# Mutations in a nanobody designed against ClpS

The target is the ATP-dependent Clp protease adapter protein ClpS from Corynebacterium efficiens.

Target sequence: MCSSPSAPTAEPDVEMDVHTVSSENLPWLCIVWDDPVNLMSYVTYVFQTVLGYSRKRANELMMQVHTEGKAVVSSGEKDKVEGDVKKLHVAGLWATMQQAG

Starting nanobody, numbered sequentially rather than by an antibody scheme: QVQLQESGGGLVQPGSSLRLSCAASGFTFSNYFMHWVRQAPGKGPEWVSSIAPRGRVTNYATSVKGRFSISRDNPSKTLYLQMNSLRPEDSAVYYCAAESPYALYPYSGDYDYRGQGTQVTVSS

Co-folded model of the target and the binder:
């Protein structure tokens, strides 16, 4: 495993249900990174429209990106998270994925 | 023509410190994850440390955590590695590497750009 900058961050309250995935496999994490271009309100909008969050939750995740430099914004099976990362890229956000653990 | 040029290596005694630099050109440095990777003779590459594009998030291999400190200066397009309390097992060629924030798996070792390296030798 080599997902270096995203791995050490303790799981914040933004996690998906990482404890309900198969007992033999840890879930994948979608991580959004603070970027110099996108406005905070646009990031909130993207979290709502792309990931389906309420405005309140999307804003909390956006604030985590802003204040901590990154946030875990979704988790789950590899294919689901890969789809989320790709959608966030289309929206112009900096996003990566890694397996938890 | 992307260039990553490492410097600051040398021969030092155990317990010494060194500061490596990596000068970048030919790409938008401030948009890239930057990494230090080292390779000792006869061994595969070993990831050492990473720093996110804006410098706010860093990560370290367990073997160097607490002794090494990664930093970057985006205006000067320079990446740094402060190496303290050096040990003989830290001896290696140290490379800087760059990775796009749009890469799906940015820490898989499939870096977009890599320098030629600088030799660090720690000898008692």
């Amino acid at each position: 495993m080599c997902s270096s900058p995203s791995a050490p961050t303790a799981e914040p309250d933004v996690e998906m249900d990482v404890h309900t995935v198969s007992s033999e496999n840890l879930p994948w994490l979608c991580i959004v990174w603070d970027d110099p271009v996108n406005l905070m309100s646009y990031v909130t909008y993207v979290f709502q429209t792309v990931l389906g969050y309420s405005r309140k939750r999307a804003n909390e995740l956006m604030m985590q990106v802003h204040t901590e430099g990154k946030a875990v914004v979704s988790s789950g099976e590899k294919d689901k998270v890969e789809g989320d990362v790709k959608k966030l890229h289309v929206a112009g956000l900096w996003a990566t994925m890694q397996q938890a653990g | 023509q992307v260039q990553l040029q490492e410097s600051g290596g040398g021969l030092v005694q155990p317990g010494s410190s060194l500061r490596l630099s990596c000068a970048a050109s030919g790409f938008t440095f401030s948009n890239y994850f930057m990494h230090w990777v080292r390779q000792a003779p006869g061994k595969g590459p070993e990831w050492v440390s990473s720093i996110a594009p804006r410098g706010r998030v860093t990560n370290y291999a367990t073997s160097v955590k607490g002794r090494f400190s990664i930093s970057r200066d985006n205006p000067s397009k320079t990446l740094y590695l402060q190496m303290n309390s050096l040990r003989p097992e830290d001896s290696a060629v140290y490379y800087c590497a760059a990775e796009s924030p749009y890469a799906l798996y940015p820490y898989s070792g499939d870096y977009d750009y890599r320098g030629q390296g600088t030799q660090v030798t720690v000898s008692s």

All structures here are computed, so every effect on binding is a prediction and not a measurement.

## P106I

P106I, in the nanobody's CDR3, gives a higher predicted affinity than the starting design. The proline rests against target T96, while the isoleucine keeps that contact and also reaches target W33. A larger, branched hydrophobic side chain probably covers this surface better, although the binding pose also shifts, so the gain may not come from the new contact alone. This mutant becomes the template, the best design so far and the one on which further mutations are made.

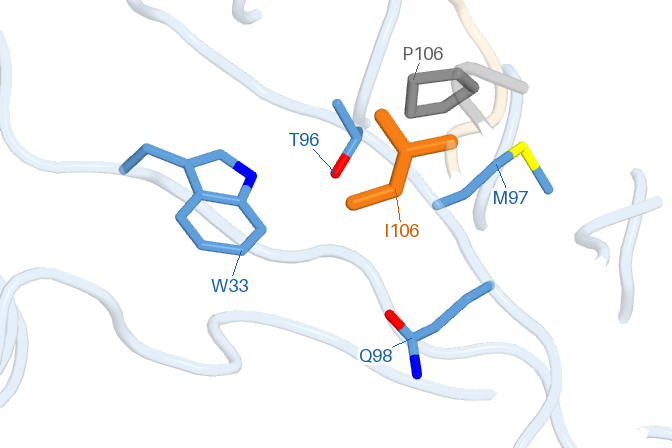
P106I with target W33, T96, M97 and Q98, showing the old side chain in gray, the new one in orange and target residues in blue. Each close-up shows one of several predicted models, with close polar atoms joined by dashes; only those that persist from model to model count as bonds in the text.

## A52S/Y105D

The double mutant A52S/Y105D scores far below the template. In the template, A52 in CDR2 lies against target W33, and Y105 in CDR3 contacts target W28, K78 and M97. Both replacements are more polar, and the aspartate also removes a ring and adds a charge. The mutant cannot be placed reliably on the target, and this pair alone does not show which mutation is responsible.

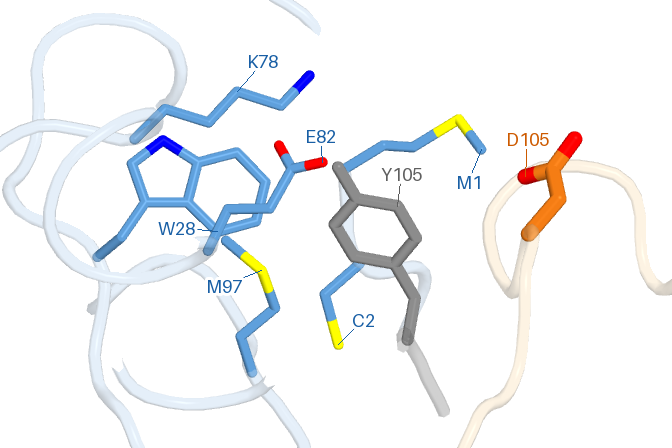
Y105D from A52S/Y105D, overlaid on the template's pose, with target W28, K78, E82 and M97.

## Y105D

With Y105D alone, predicted affinity is again far lower. The tyrosine offers a broad surface to target W28, K78 and M97, whereas the aspartate mutant has no dependable pose from which to read contacts. The loss of that packing may matter, as may an extra negative charge in a loop that already has acidic residues and lies near target E82. Whatever the cause, this mutation is enough to produce a large drop in the present template.

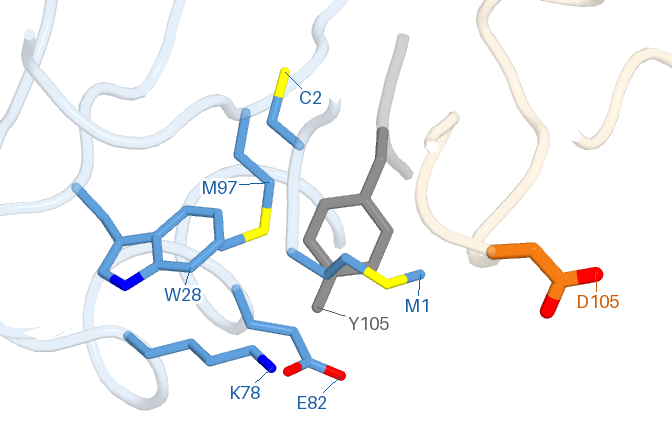
Y105D laid onto the template's pose, beside target W28, K78, E82 and M97.

## A52S

On its own, A52S scores about level with the template. Serine sits against target W33 just as alanine does, and nearby binder R56 picks up a contact with target G69. The position appears to accept either small side chain, which points to Y105D as the source of the drop in A52S/Y105D. With no clear gain, the template keeps A52.

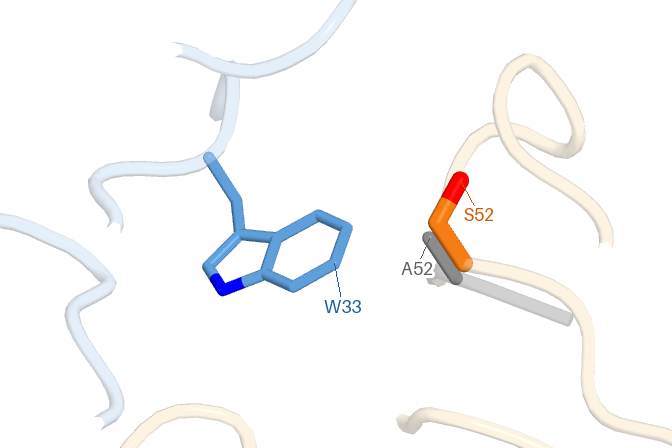
A52S next to target W33.

## Y105D/S108A

Y105D/S108A falls far below the template. Binder S108, in CDR3, has no stable contact with the target, so trimming it to alanine removes no evident interaction, while Y105D again takes away the ring that meets target W28, K78 and M97. No reliable complex emerges. The result resembles that of Y105D alone, and S108A does not compensate.

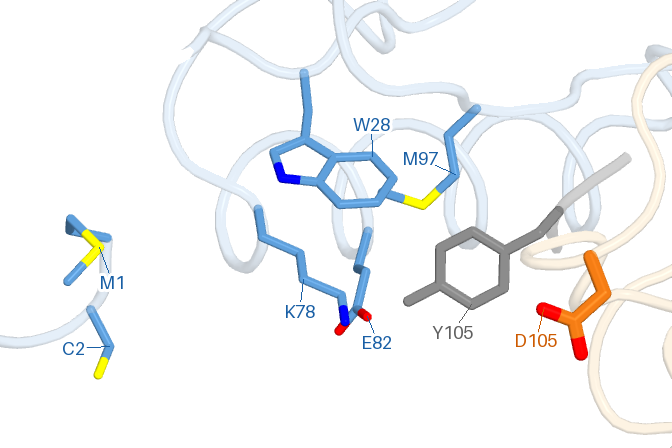
Y105D from Y105D/S108A, with target W28, K78, E82 and M97.

## D110E

Predicted affinity is essentially unchanged by D110E. Neither aspartate nor glutamate at this CDR3 position makes a lasting contact with the target. The mutation keeps the negative charge and lengthens the side chain by one methylene, a modest change at a site that contributes little directly. It is not carried forward.

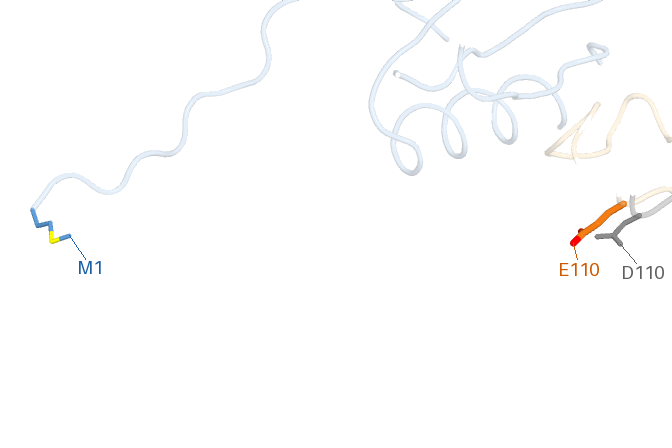
D110E with target M1.

## A103W

The A103W mutant has a far lower predicted affinity than the template. Binder A103 only grazes target H89, A95 and T96, but it lies between Y102 and L104, both of which sit closely against the target. The tryptophan mutant has no well-defined pose. A likely reading is that the indole does not fit where CDR3 runs so near the surface: light contact by an alanine need not mean there is room to fill.

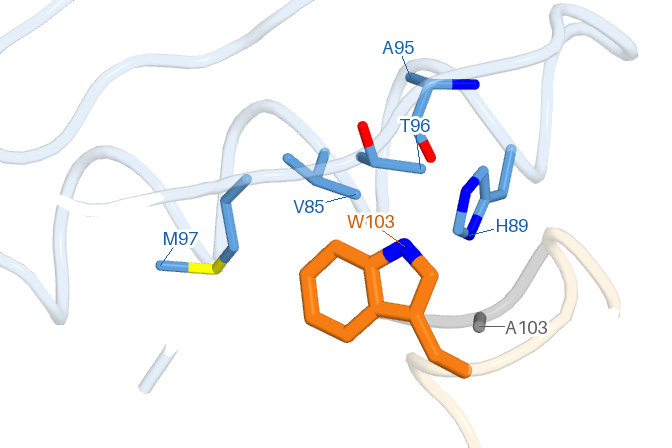
A103W overlaid on the template's pose, among target V85, H89, A95, T96 and M97.

## A103S/Y105D

A103S/Y105D also scores far below the template. Serine adds only a hydroxyl where binder A103 brushes target H89, A95 and T96, while the aspartate replaces the tyrosine lying on target W28, K78 and M97. The mutant's placement is too uncertain to give new contacts. Because Y105D causes a large drop by itself, this result says little about serine at binder position 103.

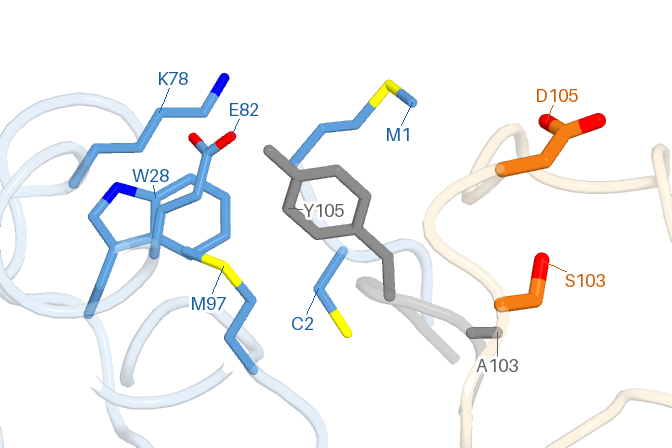
A103S/Y105D laid onto the template's pose, with target W28, K78, E82 and M97.

## Y107E/S108N

Predicted affinity is much lower for Y107E/S108N. In the template, Y107 makes only glancing contact with target W33 and Q98, and binder S108 has no steady partner on the target. The mutant yields no trustworthy pose, and such sparse starting contacts do not explain so large a loss. The new charge or a change in loop shape could contribute, but the two mutations are not separated here.

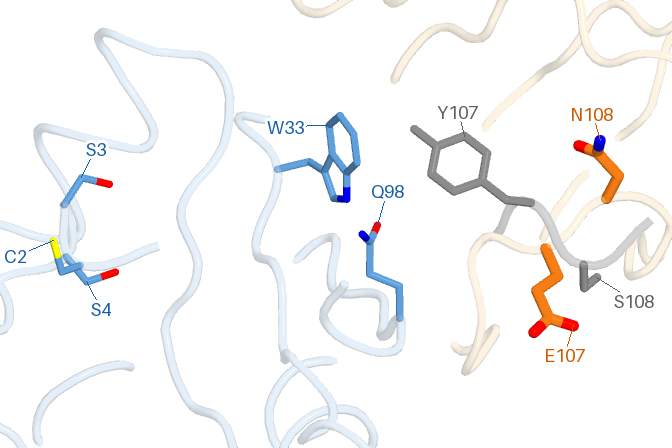
Y107E/S108N with target C2, S3, S4, W33 and Q98.

## Y107T

The single mutation Y107T puts the design far below the template. Threonine is uncharged, yet it too leaves the nanobody without a settled position on the target, so a drop at this site does not require an added charge. Since the tyrosine only skims target W33 and Q98, its ring may matter mainly for supporting the shape of CDR3. That inference would also fit Y107E/S108N.

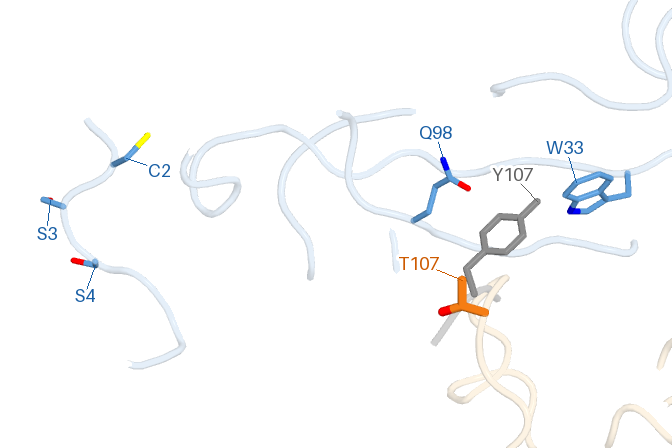
Y107T with target C2, S3, S4, W33 and Q98.

## R56T

R56T, in CDR2, lowers predicted affinity sharply. The arginine forms a salt bridge with target D34 and hydrogen bonds to the backbone of target H66 and T67. Threonine has neither the positive charge nor the reach to reproduce this arrangement, and no reliable pose is found for the mutant. The arginine therefore looks like an important polar anchor, and it stays in the template.

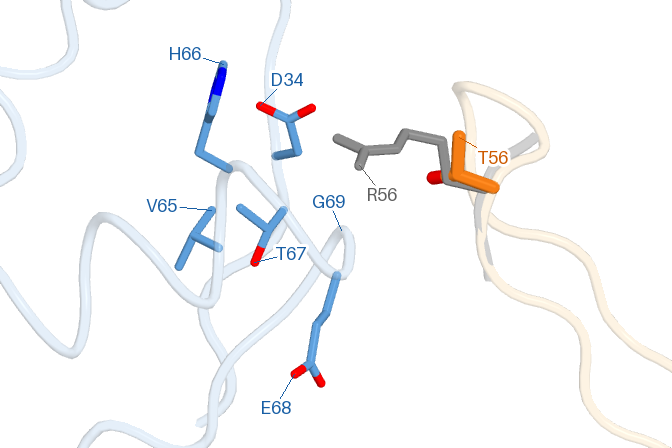
R56T overlaid on the template's pose, with target D34 and the stretch from V65 to G69.

## Y105W/D110I

Y105W/D110I scores far below the template. Tryptophan keeps an aromatic ring where binder Y105 meets target W28, K78 and M97, but it is bulkier and differently shaped. Isoleucine removes the charge of binder D110, which has no steady target contact. The complex is too uncertain to interpret, and either crowding at 105 or a disturbed loop around 110 could be responsible.

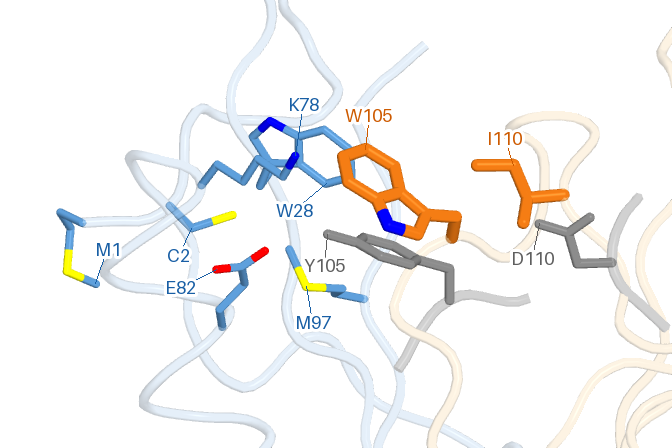
Y105W/D110I with target W28, K78, E82 and M97.

## Y105D/Y107S

For Y105D/Y107S, predicted affinity is far lower than for the template. CDR3 loses two rings at once, one lying against target W28, K78 and M97 and the other lightly touching target W33 and Q98. No convincing pose remains. The result agrees with those for Y105D and Y107T, although the serine's own share cannot be told.

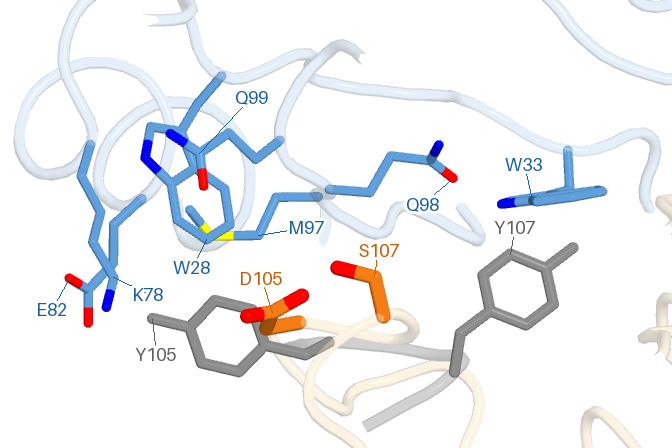
Y105D/Y107S with target W28, W33, K78, E82, M97 and Q98.

## L104Y

With L104Y, the design drops far below the template. Binder L104 nestles against target E82, V85 and M97, and its backbone hydrogen bonds to the backbone of M97, in a target strand. The tyrosine mutant cannot be positioned with confidence. Its longer, rigid side chain probably fits poorly between the target's helix and strand, and could pull the backbone pairing apart as well.

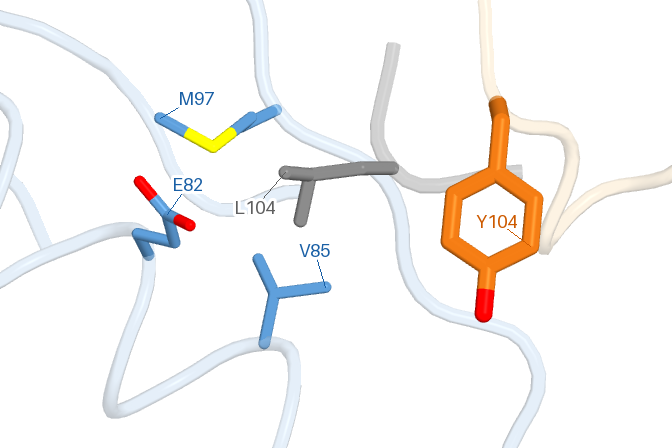
L104Y laid onto the template's pose, with target E82, V85 and M97.

## Y102E

Y102E gives a much lower predicted affinity. Binder Y102 lies against target H89 and W94 and also hydrogen bonds to W94. A flat aromatic side chain suits these two rings, whereas glutamate offers less surface and a charge that is costly to shield from water. This plausibly explains the loss, though the mutant has no dependable pose to confirm it.

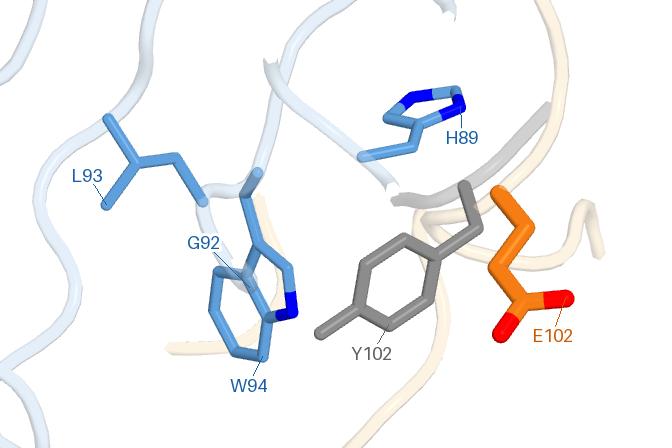
Y102E with target H89, G92, L93 and W94.

## E99T/Y105D

E99T/Y105D scores far above the template. Binder position 99 makes no steady target contact as either glutamate or threonine, and D105 only brushes target W28 and M97, where the tyrosine packed against both and against K78. The gains appear elsewhere: binder F33 packs against target T96, the backbone of binder Y102 hydrogen bonds to target H89, and binder L104 extends its contacts to target K86. Binder I106, meanwhile, loses its contact with target W33.

The comparison with Y105D alone shows that adding E99T turns a large loss into a large gain, and that a ring at 105 is not essential. One possibility is that CDR3 tolerates the new aspartate only when the charge of E99 is removed. Another is that threonine lets the loop settle differently. E99T is not tested alone, so it is unclear whether D105 helps or is merely tolerated. Both mutations join P106I in the new template.

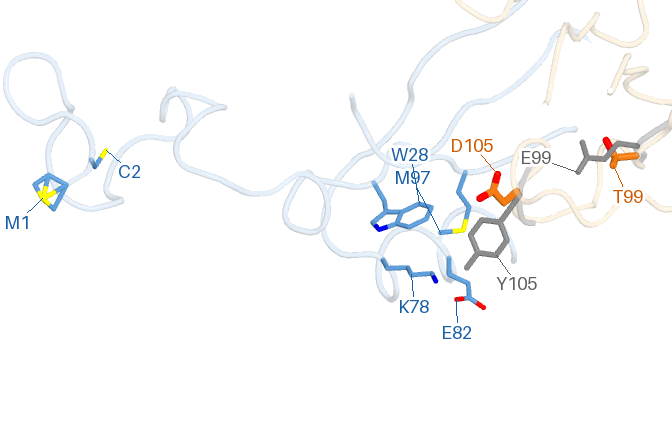
E99T/Y105D with target W28, K78, E82 and M97.

## L104Q/Y107H

Against the new template, L104Q/Y107H has a far lower predicted affinity. Binder L104 now contacts target E82, V85, K86 and M97 while keeping its backbone hydrogen bond, and binder Y107 rests on target Q98. Glutamine brings a polar amide into the leucine's site, and histidine offers a smaller, more polar ring than tyrosine. With no reliable pose, and with both positions sensitive in earlier mutants, either or both could be responsible. Neither is kept.

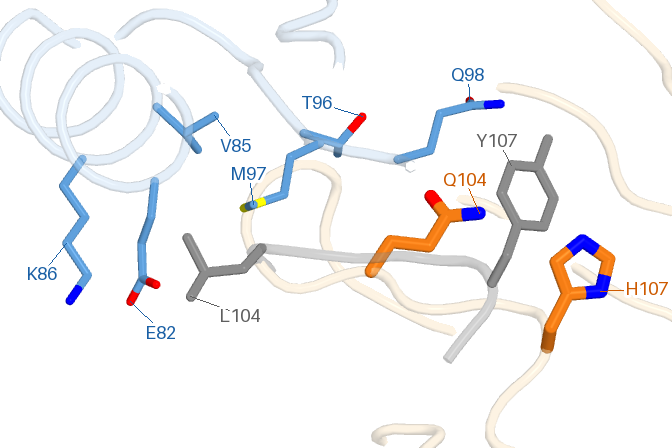
L104Q/Y107H overlaid on the template's pose, with target E82, V85, K86, T96, M97 and Q98.

## E99T/Y105D/P106I

The best design overall is E99T/Y105D/P106I. Its predicted affinity is far higher than that of the starting nanobody, and its interface is modeled with confidence.

Final sequence: QVQLQESGGGLVQPGSSLRLSCAASGFTFSNYFMHWVRQAPGKGPEWVSSIAPRGRVTNYATSVKGRFSISRDNPSKTLYLQMNSLRPEDSAVYYCAATSPYALDIYSGDYDYRGQGTQVTVSS

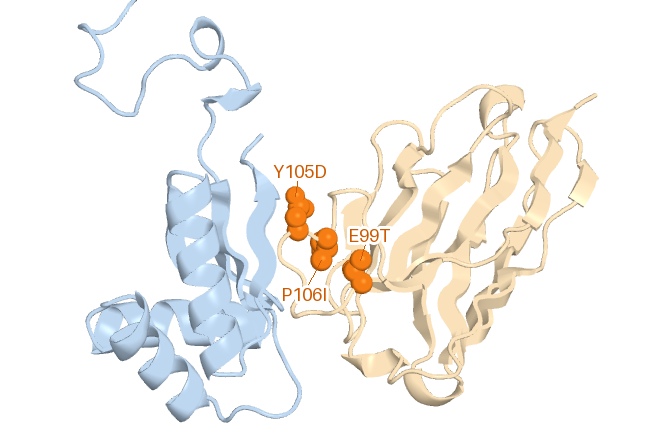
The whole final complex, with the target in pale blue, the nanobody in pale orange and the side chains of E99T/Y105D/P106I as orange spheres.

## What the predictions favor against ClpS

The predictions favor a CDR3 that runs closely along the target strand from A95 to Q98, with backbone hydrogen bonds from binder P101 to target A95 and from binder L104 to target M97. The preferred side chains are a tyrosine at 102 against target H89 and W94, a small residue at 103, a leucine at 104 against target V85 and its neighbors, and a tyrosine at 107 beside target Q98. At 106, over target T96, isoleucine is favored over proline.

In CDR2, the modeled interface uses long, positive side chains: R54 and R56 both form salt bridges with target D34, although only R56 is tested by mutation. Binder F33, A52 and V57 cover target W33, with alanine or serine acceptable at 52, while binder N31, P53 and P101 gather around target W94.

The changes to avoid are bulky rings at binder positions 103 and 104, small or acidic replacements for Y102 and Y107, and loss of the arginine at 56. Aspartate at 105 is disfavored whenever binder E99 remains, yet belongs to the best design alongside T99, so the predictions support carrying those two mutations together.